# Side-chain substitutions in a minibinder against an HTH AraC/XylS-type domain-containing protein

Target sequence: MIKQIGIERHNRTTQIINYINNNYEHDISLDVLADMFHISTYYLCREFKKNTNRTVVDYIKHTRIMNAERLFKETDKNVTEVATLTGFSNLTHFNRVFKEIAGVNPSQYKKLHTKS

Starting binder sequence: MSEEREKREKEILERVFRLANSFDFEDVEEAKELLNALLGLPLSPEVKEIVKDAAEILRDAYESFEREFRALQ

All structures and outcomes here come from computed predictions, and no affinity has been measured.

## 1. Phe23Ser and Arg67Phe

Is the Phe23Ser/Arg67Phe mutant predicted to improve on the reference, which for now is the starting binder?

No, it is a large step backward. In the reference, the binder's loop residue Phe23 nestles against target Val57, Ile60, Lys61 and His93, while Arg67 in helix 3 forms salt bridges with target Asp58 and Glu100. Serine gives up the ring and phenylalanine the charge. The mutant cannot be placed reliably, and either loss could be responsible.

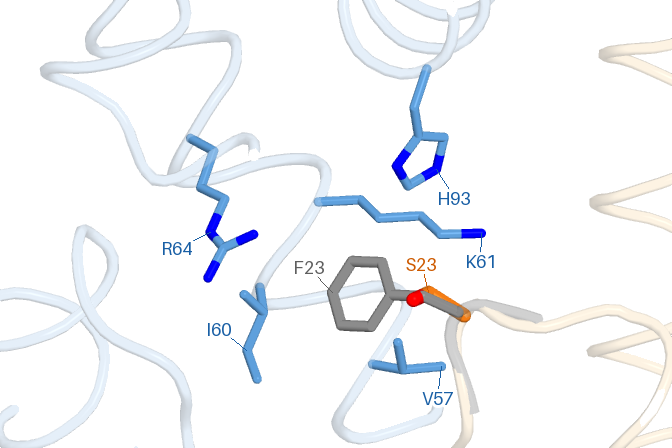
Phe23Ser, overlaid on the earlier design's pose near target Val57, Ile60, Lys61 and His93, with the old side chain gray, the new one orange and target residues blue. In every panel, a dashed line is a polar contact in that particular model; the text counts only contacts that most of the models share.

## 2. Glu68Asp

Is the binder expected to bind better with Glu68Asp?

No, far worse. Glu68, in helix 3, forms salt bridges with target Lys61 and Arg96 and lies against Val97. Aspartate keeps the charge but is one methylene shorter, and no dependable binding arrangement emerges. Reach therefore seems to matter here as well as charge.

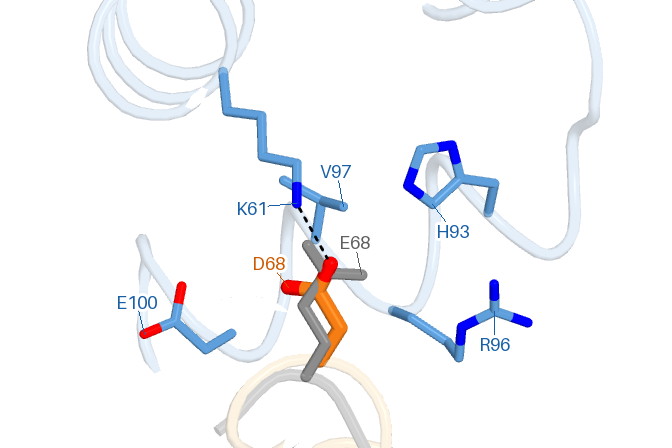
Glu68Asp beside target Lys61, His93, Arg96, Val97 and Glu100.

## 3. Glu56Asp

How does Glu56Asp affect the modelled bound state?

Its stability is essentially unaltered. In helix 3, Glu56 rests against target Lys49, which the shorter aspartate only grazes. Binder Ile57 also loses contact with that lysine, and binder Glu14 loses its hydrogen bond to target Ser40. These contacts appear dispensable, and the reference stays.

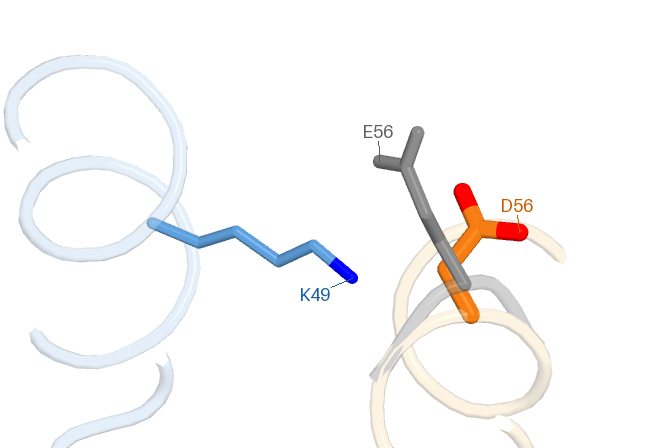
Glu56Asp beside target Lys49.

## 4. Glu14Gln and Phe69Tyr

Is the Glu14Gln/Phe69Tyr mutant predicted to be at least as good as the reference?

No, it falls short. Glu14, in helix 1, hydrogen-bonds to target Ser40 and Thr41 and to the backbone of Thr41 and Tyr42, whereas neutral glutamine hardly engages them. In helix 3, Phe69 lies against target Arg96, but tyrosine only brushes it. Both contacts fade together, so their costs cannot be separated.

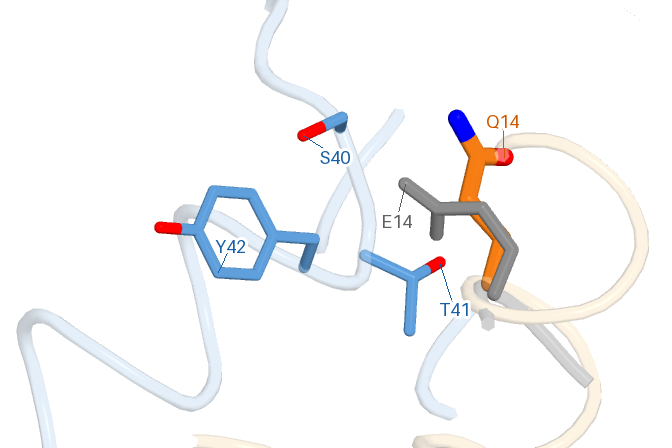
Glu14Gln beside target Ser40, Thr41 and Tyr42.

## 5. Asp60Ser

Would Asp60Ser help or hurt the predicted interaction?

It helps, and this mutant becomes the reference. Asp60 in helix 3 forms a salt bridge with target Lys49, while serine only skims Lys49 and Thr55. Binder Ser64 gains a hydrogen bond to target Asp58, and binder Glu14 loosens its hold on target Ser40 and Thr41. A small, neutral residue may let the helix settle more favorably, outweighing the lost salt bridge.

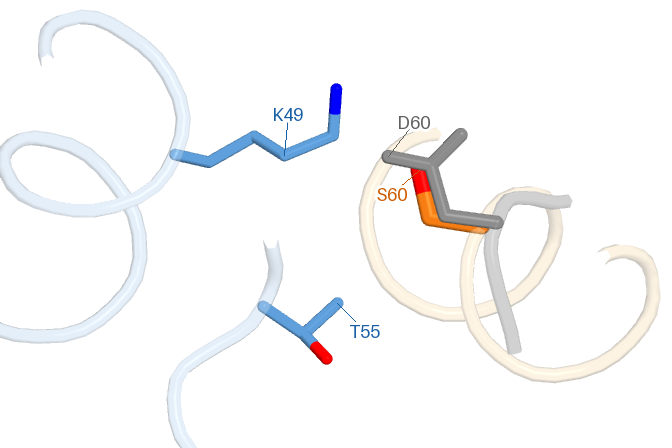
Asp60Ser beside target Lys49 and Thr55.

## 6. Glu14Ile, Arg18Glu, Ala20Gly and Phe69Lys

Do Glu14Ile, Arg18Glu, Ala20Gly and Phe69Lys give the target a stronger predicted partner?

No, a much weaker one, whose position on the target is uncertain. Arg18 in helix 1 pairs with target Asp31, so glutamate would turn attraction into repulsion. Isoleucine removes the polar tip of Glu14, now only loosely engaged. Glycine may weaken helix 1, and Lys69 puts a positive charge where phenylalanine meets target Arg96. Any of these could contribute.

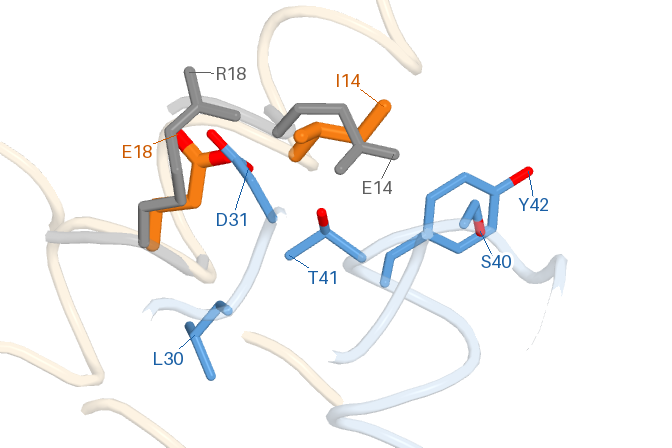
Arg18Glu and Glu14Ile near target Leu30, Asp31, Ser40, Thr41 and Tyr42.

## 7. Phe17Ala, Ser22Glu, Glu68Lys and Ala71Arg

Is the mutant with Phe17Ala, Ser22Glu, Glu68Lys and Ala71Arg predicted to improve on the reference?

No, it is a major setback, with no trustworthy model of the complex. Alanine removes the helix 1 ring that meets target Tyr42 and Cys45, and Lys68 reverses the charge facing target Lys61 and Arg96. Arginine may crowd the place where Ala71 sits against target Lys99 and Glu100. Glu22 adds charge to the binder's loop near target Val57. No single cause is isolated.

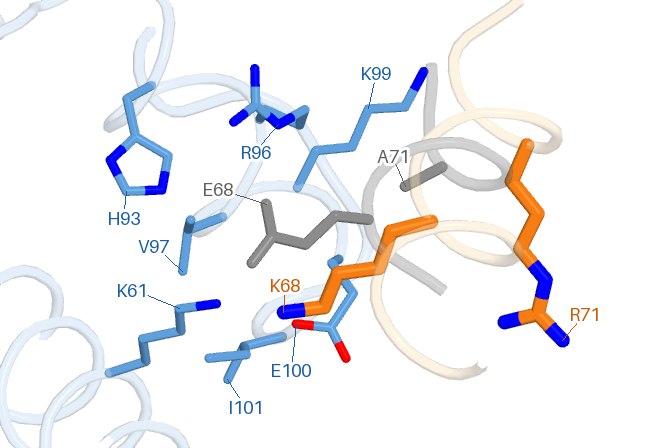
Glu68Lys and Ala71Arg, overlaid on the earlier design's pose near target Lys61, Arg96, Lys99 and Glu100.

## 8. Glu14Gln, Phe23Tyr, Ser60Asp and Phe65Gln

Is the binder expected to bind better with Glu14Gln, Phe23Tyr, Ser60Asp and Phe65Gln?

No, far worse, and it cannot be positioned with confidence. Tyrosine adds a hydroxyl to a ring closely surrounded by target Val57, Ile60, Lys61, Arg64 and His93. Ser60Asp undoes the earlier gain. Binder Glu14 and Phe65 make only glancing contact, although losing the latter's ring might affect the fold. The blame cannot be apportioned.

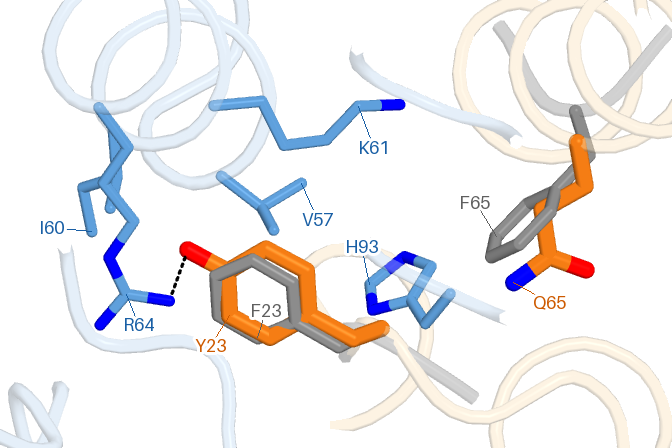
Phe23Tyr and Phe65Gln near target Val57, Ile60, Lys61, Arg64 and His93.

## 9. Ile50Met and Phe69Arg

What do Ile50Met and Phe69Arg do to the modelled bound state?

They leave it about as stable, so neither is kept. Methionine in helix 3 covers target Tyr42 as isoleucine does, a natural exchange of nonpolar side chains. Arg69 abandons the contact with target Arg96, and binder Glu14 regains a hydrogen bond to the backbone of target Thr41. The ring at binder position 69 appears expendable.

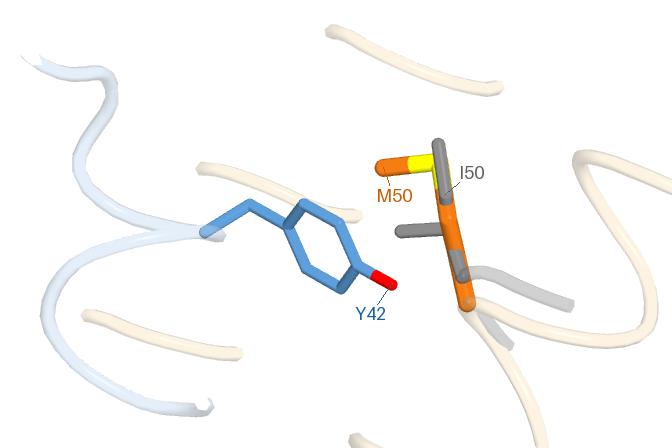
Ile50Met beside target Tyr42.

## 10. Ser60Val

Is the Ser60Val mutant predicted at least to match the reference?

No, it falls short. Valine presses against target Thr55, binder Glu56 gains a salt bridge to target Lys49, and binder Glu14 again bonds to the backbone of target Thr41. However, binder Asn21 loses its hydrogen bond to the backbone of target Val57. The branched side chain may shift the fit, and it is also a poor helix former.

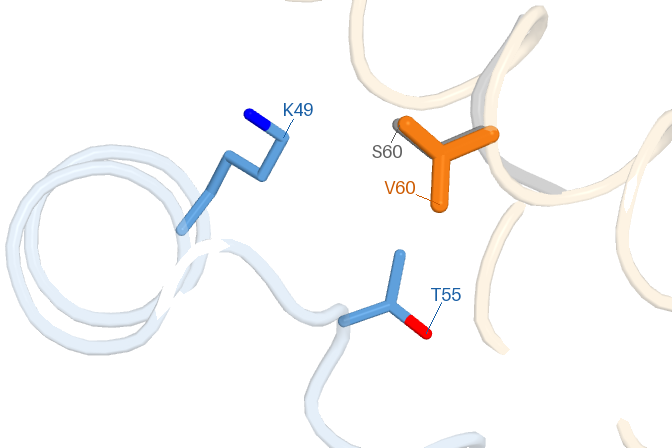
Ser60Val beside target Lys49 and Thr55.

## 11. Ser64Asn

Would Ser64Asn help or hurt the computed interaction?

Neither, really, and serine stays. Ser64 in helix 3 hydrogen-bonds to target Asp58, while asparagine simply leans against it. Either that contact compensates or the hydrogen bond is worth little, which cautions against using it to explain the benefit of Asp60Ser.

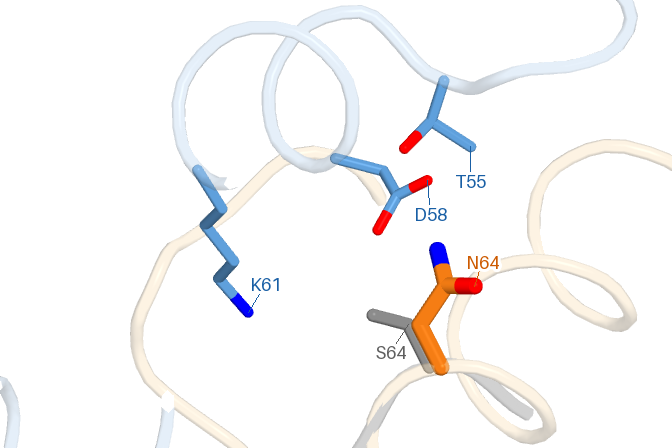
Ser64Asn beside target Thr55, Asp58 and Lys61.

## 12. Phe23Asp and Ala37Gly

Do Phe23Asp and Ala37Gly give the target a stronger predicted partner?

No, a weaker one. Of the target residues surrounding Phe23, aspartate retains only His93. Binder Asn21 also loses its bond to the backbone of target Val57. Position 37, in helix 2, has no lasting target contact in either form. The lost aromatic packing is the likelier cause, though it is not tested alone.

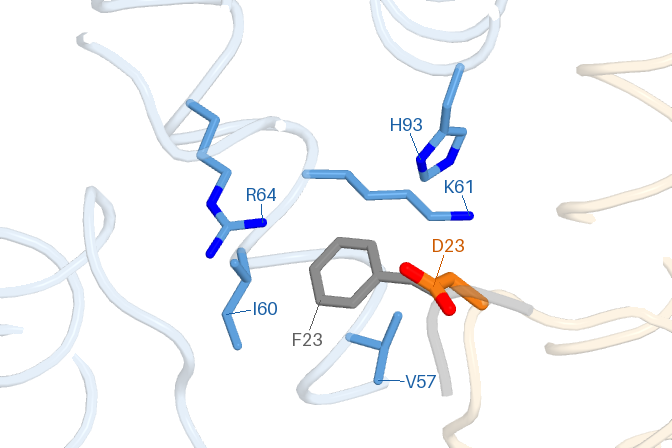
Phe23Asp near target Val57, Ile60, Lys61, Arg64 and His93.

## 13. Asn21Asp, Ser64Leu, Phe69Arg and Ala71Ile

Are Asn21Asp, Ser64Leu, Phe69Arg and Ala71Ile predicted to improve on the reference?

No, they are a large step backward, leaving the binding arrangement unresolved. The binder's loop residue Asn21 touches target Leu30 and hydrogen-bonds to the backbone of Val56 and Val57. Aspartate cannot donate a side-chain hydrogen bond as the amide can. Leu64 and Ile71 add nonpolar bulk by target Asp58 and Lys99, respectively. Phe69Arg is tolerated in mutant 9, so suspicion falls on the others.

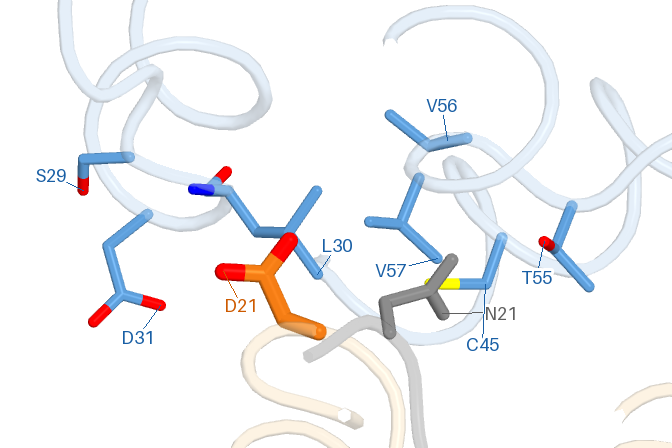
Asn21Asp, overlaid on the earlier design's pose near target Leu30, Val56 and Val57.

## 14. Glu56Asp and Leu72Gly

Is the binder expected to bind better with Glu56Asp and Leu72Gly?

Yes, better, and both enter the reference. Asp56 forms a salt bridge with target Lys49, which Glu56 scarcely reaches. Near the end of helix 3, Gly72 gives up most of leucine's contact with target Arg96, and binder Asp53 loses its salt bridge to target Arg46. Glu56Asp makes no difference in mutant 3, where binder Asp60 holds Lys49. Removing that competitor may matter, but Leu72Gly could also explain the gain.

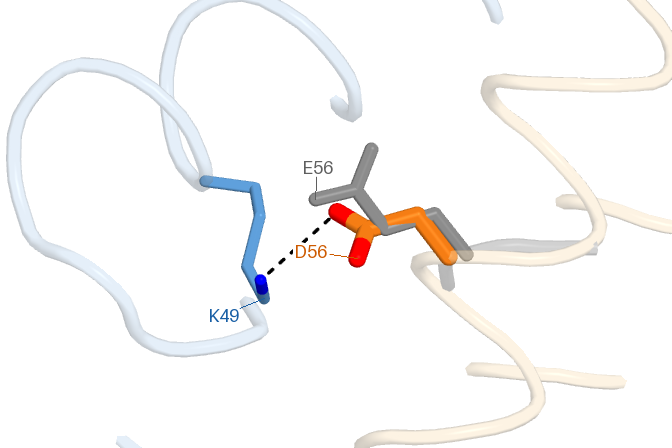
Glu56Asp beside target Lys49.

## 15. Ala37Gly, Glu49Gln, Ile50Met and Phe69Arg

How do Ala37Gly, Glu49Gln, Ile50Met and Phe69Arg affect the modelled bound state?

They stabilize it, and all four are carried forward. Gln49 in helix 3 makes new, faint contact with target Tyr42, and Met50 preserves the packing against that ring. Gly37 has no persistent target contact. Arg69 relinquishes target Arg96, as does binder Glu68. These contacts do not explain the gain, and no substitution can be credited alone.

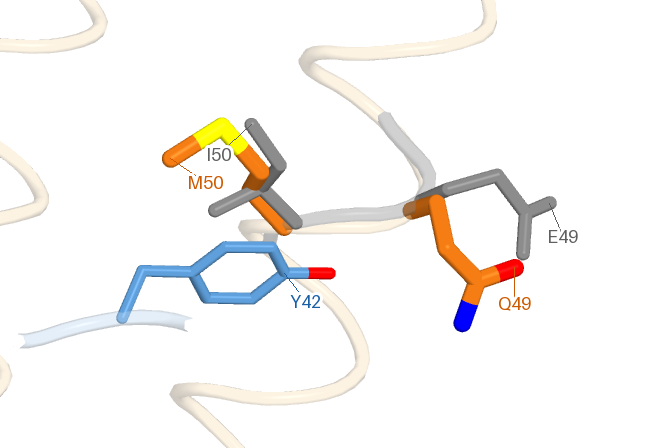
Ile50Met and Glu49Gln beside target Tyr42.

## 16. Phe23Tyr, Met50Pro, Ile57Tyr and Arg67Glu

Is the mutant with Phe23Tyr, Met50Pro, Ile57Tyr and Arg67Glu predicted to be at least as good as the reference?

No, it falls short. Tyr23 keeps only target Val57 from phenylalanine's broad contact. Glu67 loses the salt bridges to target Asp58 and Glu100 and faces the latter with like charge. Pro50 still meets target Tyr42 but may distort helix 3. Tyr57 retains isoleucine's contacts with target Lys49 and Thr55, adding Cys45 and a hydrogen bond to the Val56 backbone. The losses apparently outweigh the gains.

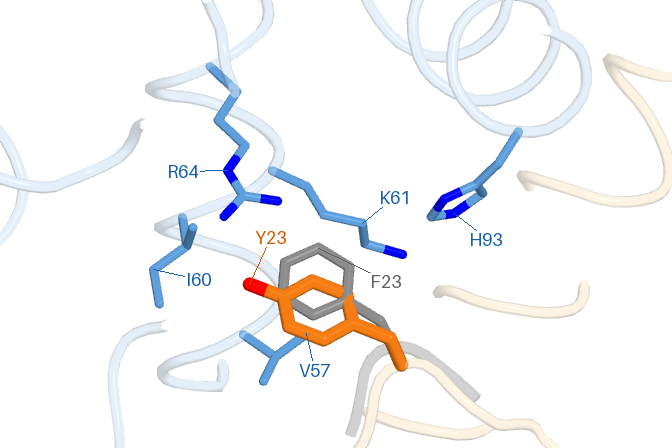
Phe23Tyr near target Val57, Ile60, Lys61, Arg64 and His93.

## 17. Val47Ile, Gln49Glu, Met50Ile and Ser60Asp

Would Val47Ile, Gln49Glu, Met50Ile and Ser60Asp help or hurt the predicted interaction?

They hurt. Ser60 by now hydrogen-bonds to target Lys49. Asp60 replaces that bond with a salt bridge, while binder Asp56 loses its own and binder Ser64 releases target Asp58. Ile50 still meets target Tyr42, and Ile47 and Glu49 make no sustained contact. Polar contacts regained by binder Glu14 and Asp53 do not compensate. The result fits the earlier preference for Ser60 without isolating it.

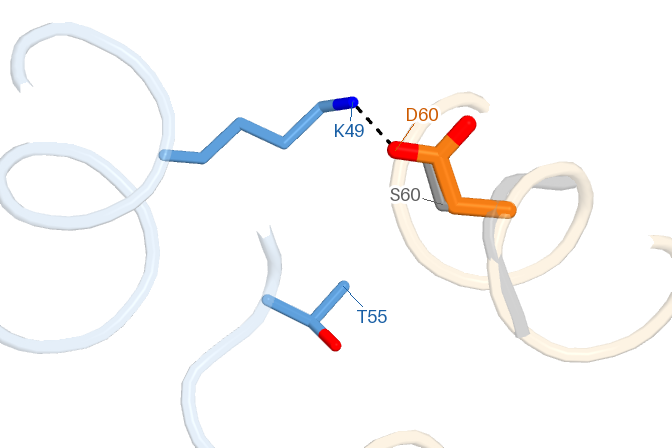
Ser60Asp beside target Lys49 and Thr55.

## 18. Phe25Leu and Leu39Glu

Do Phe25Leu and Leu39Glu give the target a stronger predicted partner?

No, a roughly equivalent one, and neither is kept. Both positions lie in helix 2, without lasting target contact before or after, which probably explains the indifference.

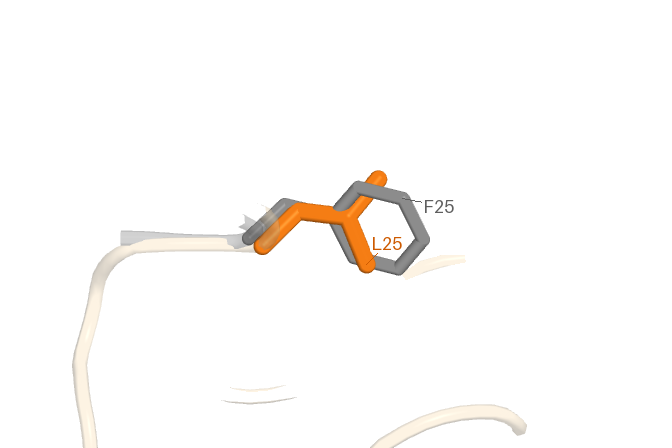
Phe25Leu, with no target residue close enough to be drawn.

## What the predictions favor

The best design is mutant 15, carrying Ala37Gly, Glu49Gln, Ile50Met, Glu56Asp, Asp60Ser, Phe69Arg and Leu72Gly. It is predicted to bind far better than the starting binder, through a confidently modelled interface.

Final binder sequence: MSEEREKREKEILERVFRLANSFDFEDVEEAKELLNGLLGLPLSPEVKQMVKDAADILRSAYESFERERRAGQ

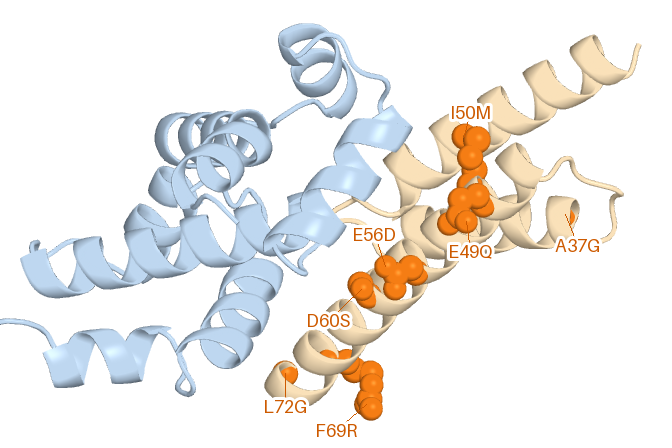
The whole final complex, with the target pale blue, the binder pale orange and side chains that differ from the start shown as orange spheres.

The predictions favor nonpolar cover for two patches of the target. Binder Phe23 lies among target Val57, Ile60, Lys61, Arg64 and His93, while binder Phe17 and Met50 meet target Tyr42. Every mutant replacing Phe23 fares worse, though always with other substitutions present.

Around these patches, the favored design matches the target's charges: binder Arg18 with Asp31, Asp56 with Lys49, Arg67 with Asp58 and Glu100, and Glu68 with Lys61. Binder Glu14 and Asn21 hydrogen-bond to the target's backbone, and small Ala71 sits against target Lys99.

The clearest evidence comes from single substitutions: binder position 68 prefers glutamate to the shorter aspartate, and position 60 prefers small, polar serine to aspartate or valine. Mutants that reverse paired charges or enlarge Ala71 also fare poorly, although those changes are never tested alone. Binder positions 25, 39 and 69 appear more forgiving, and an extra contact or salt bridge does not by itself make a better predicted binder.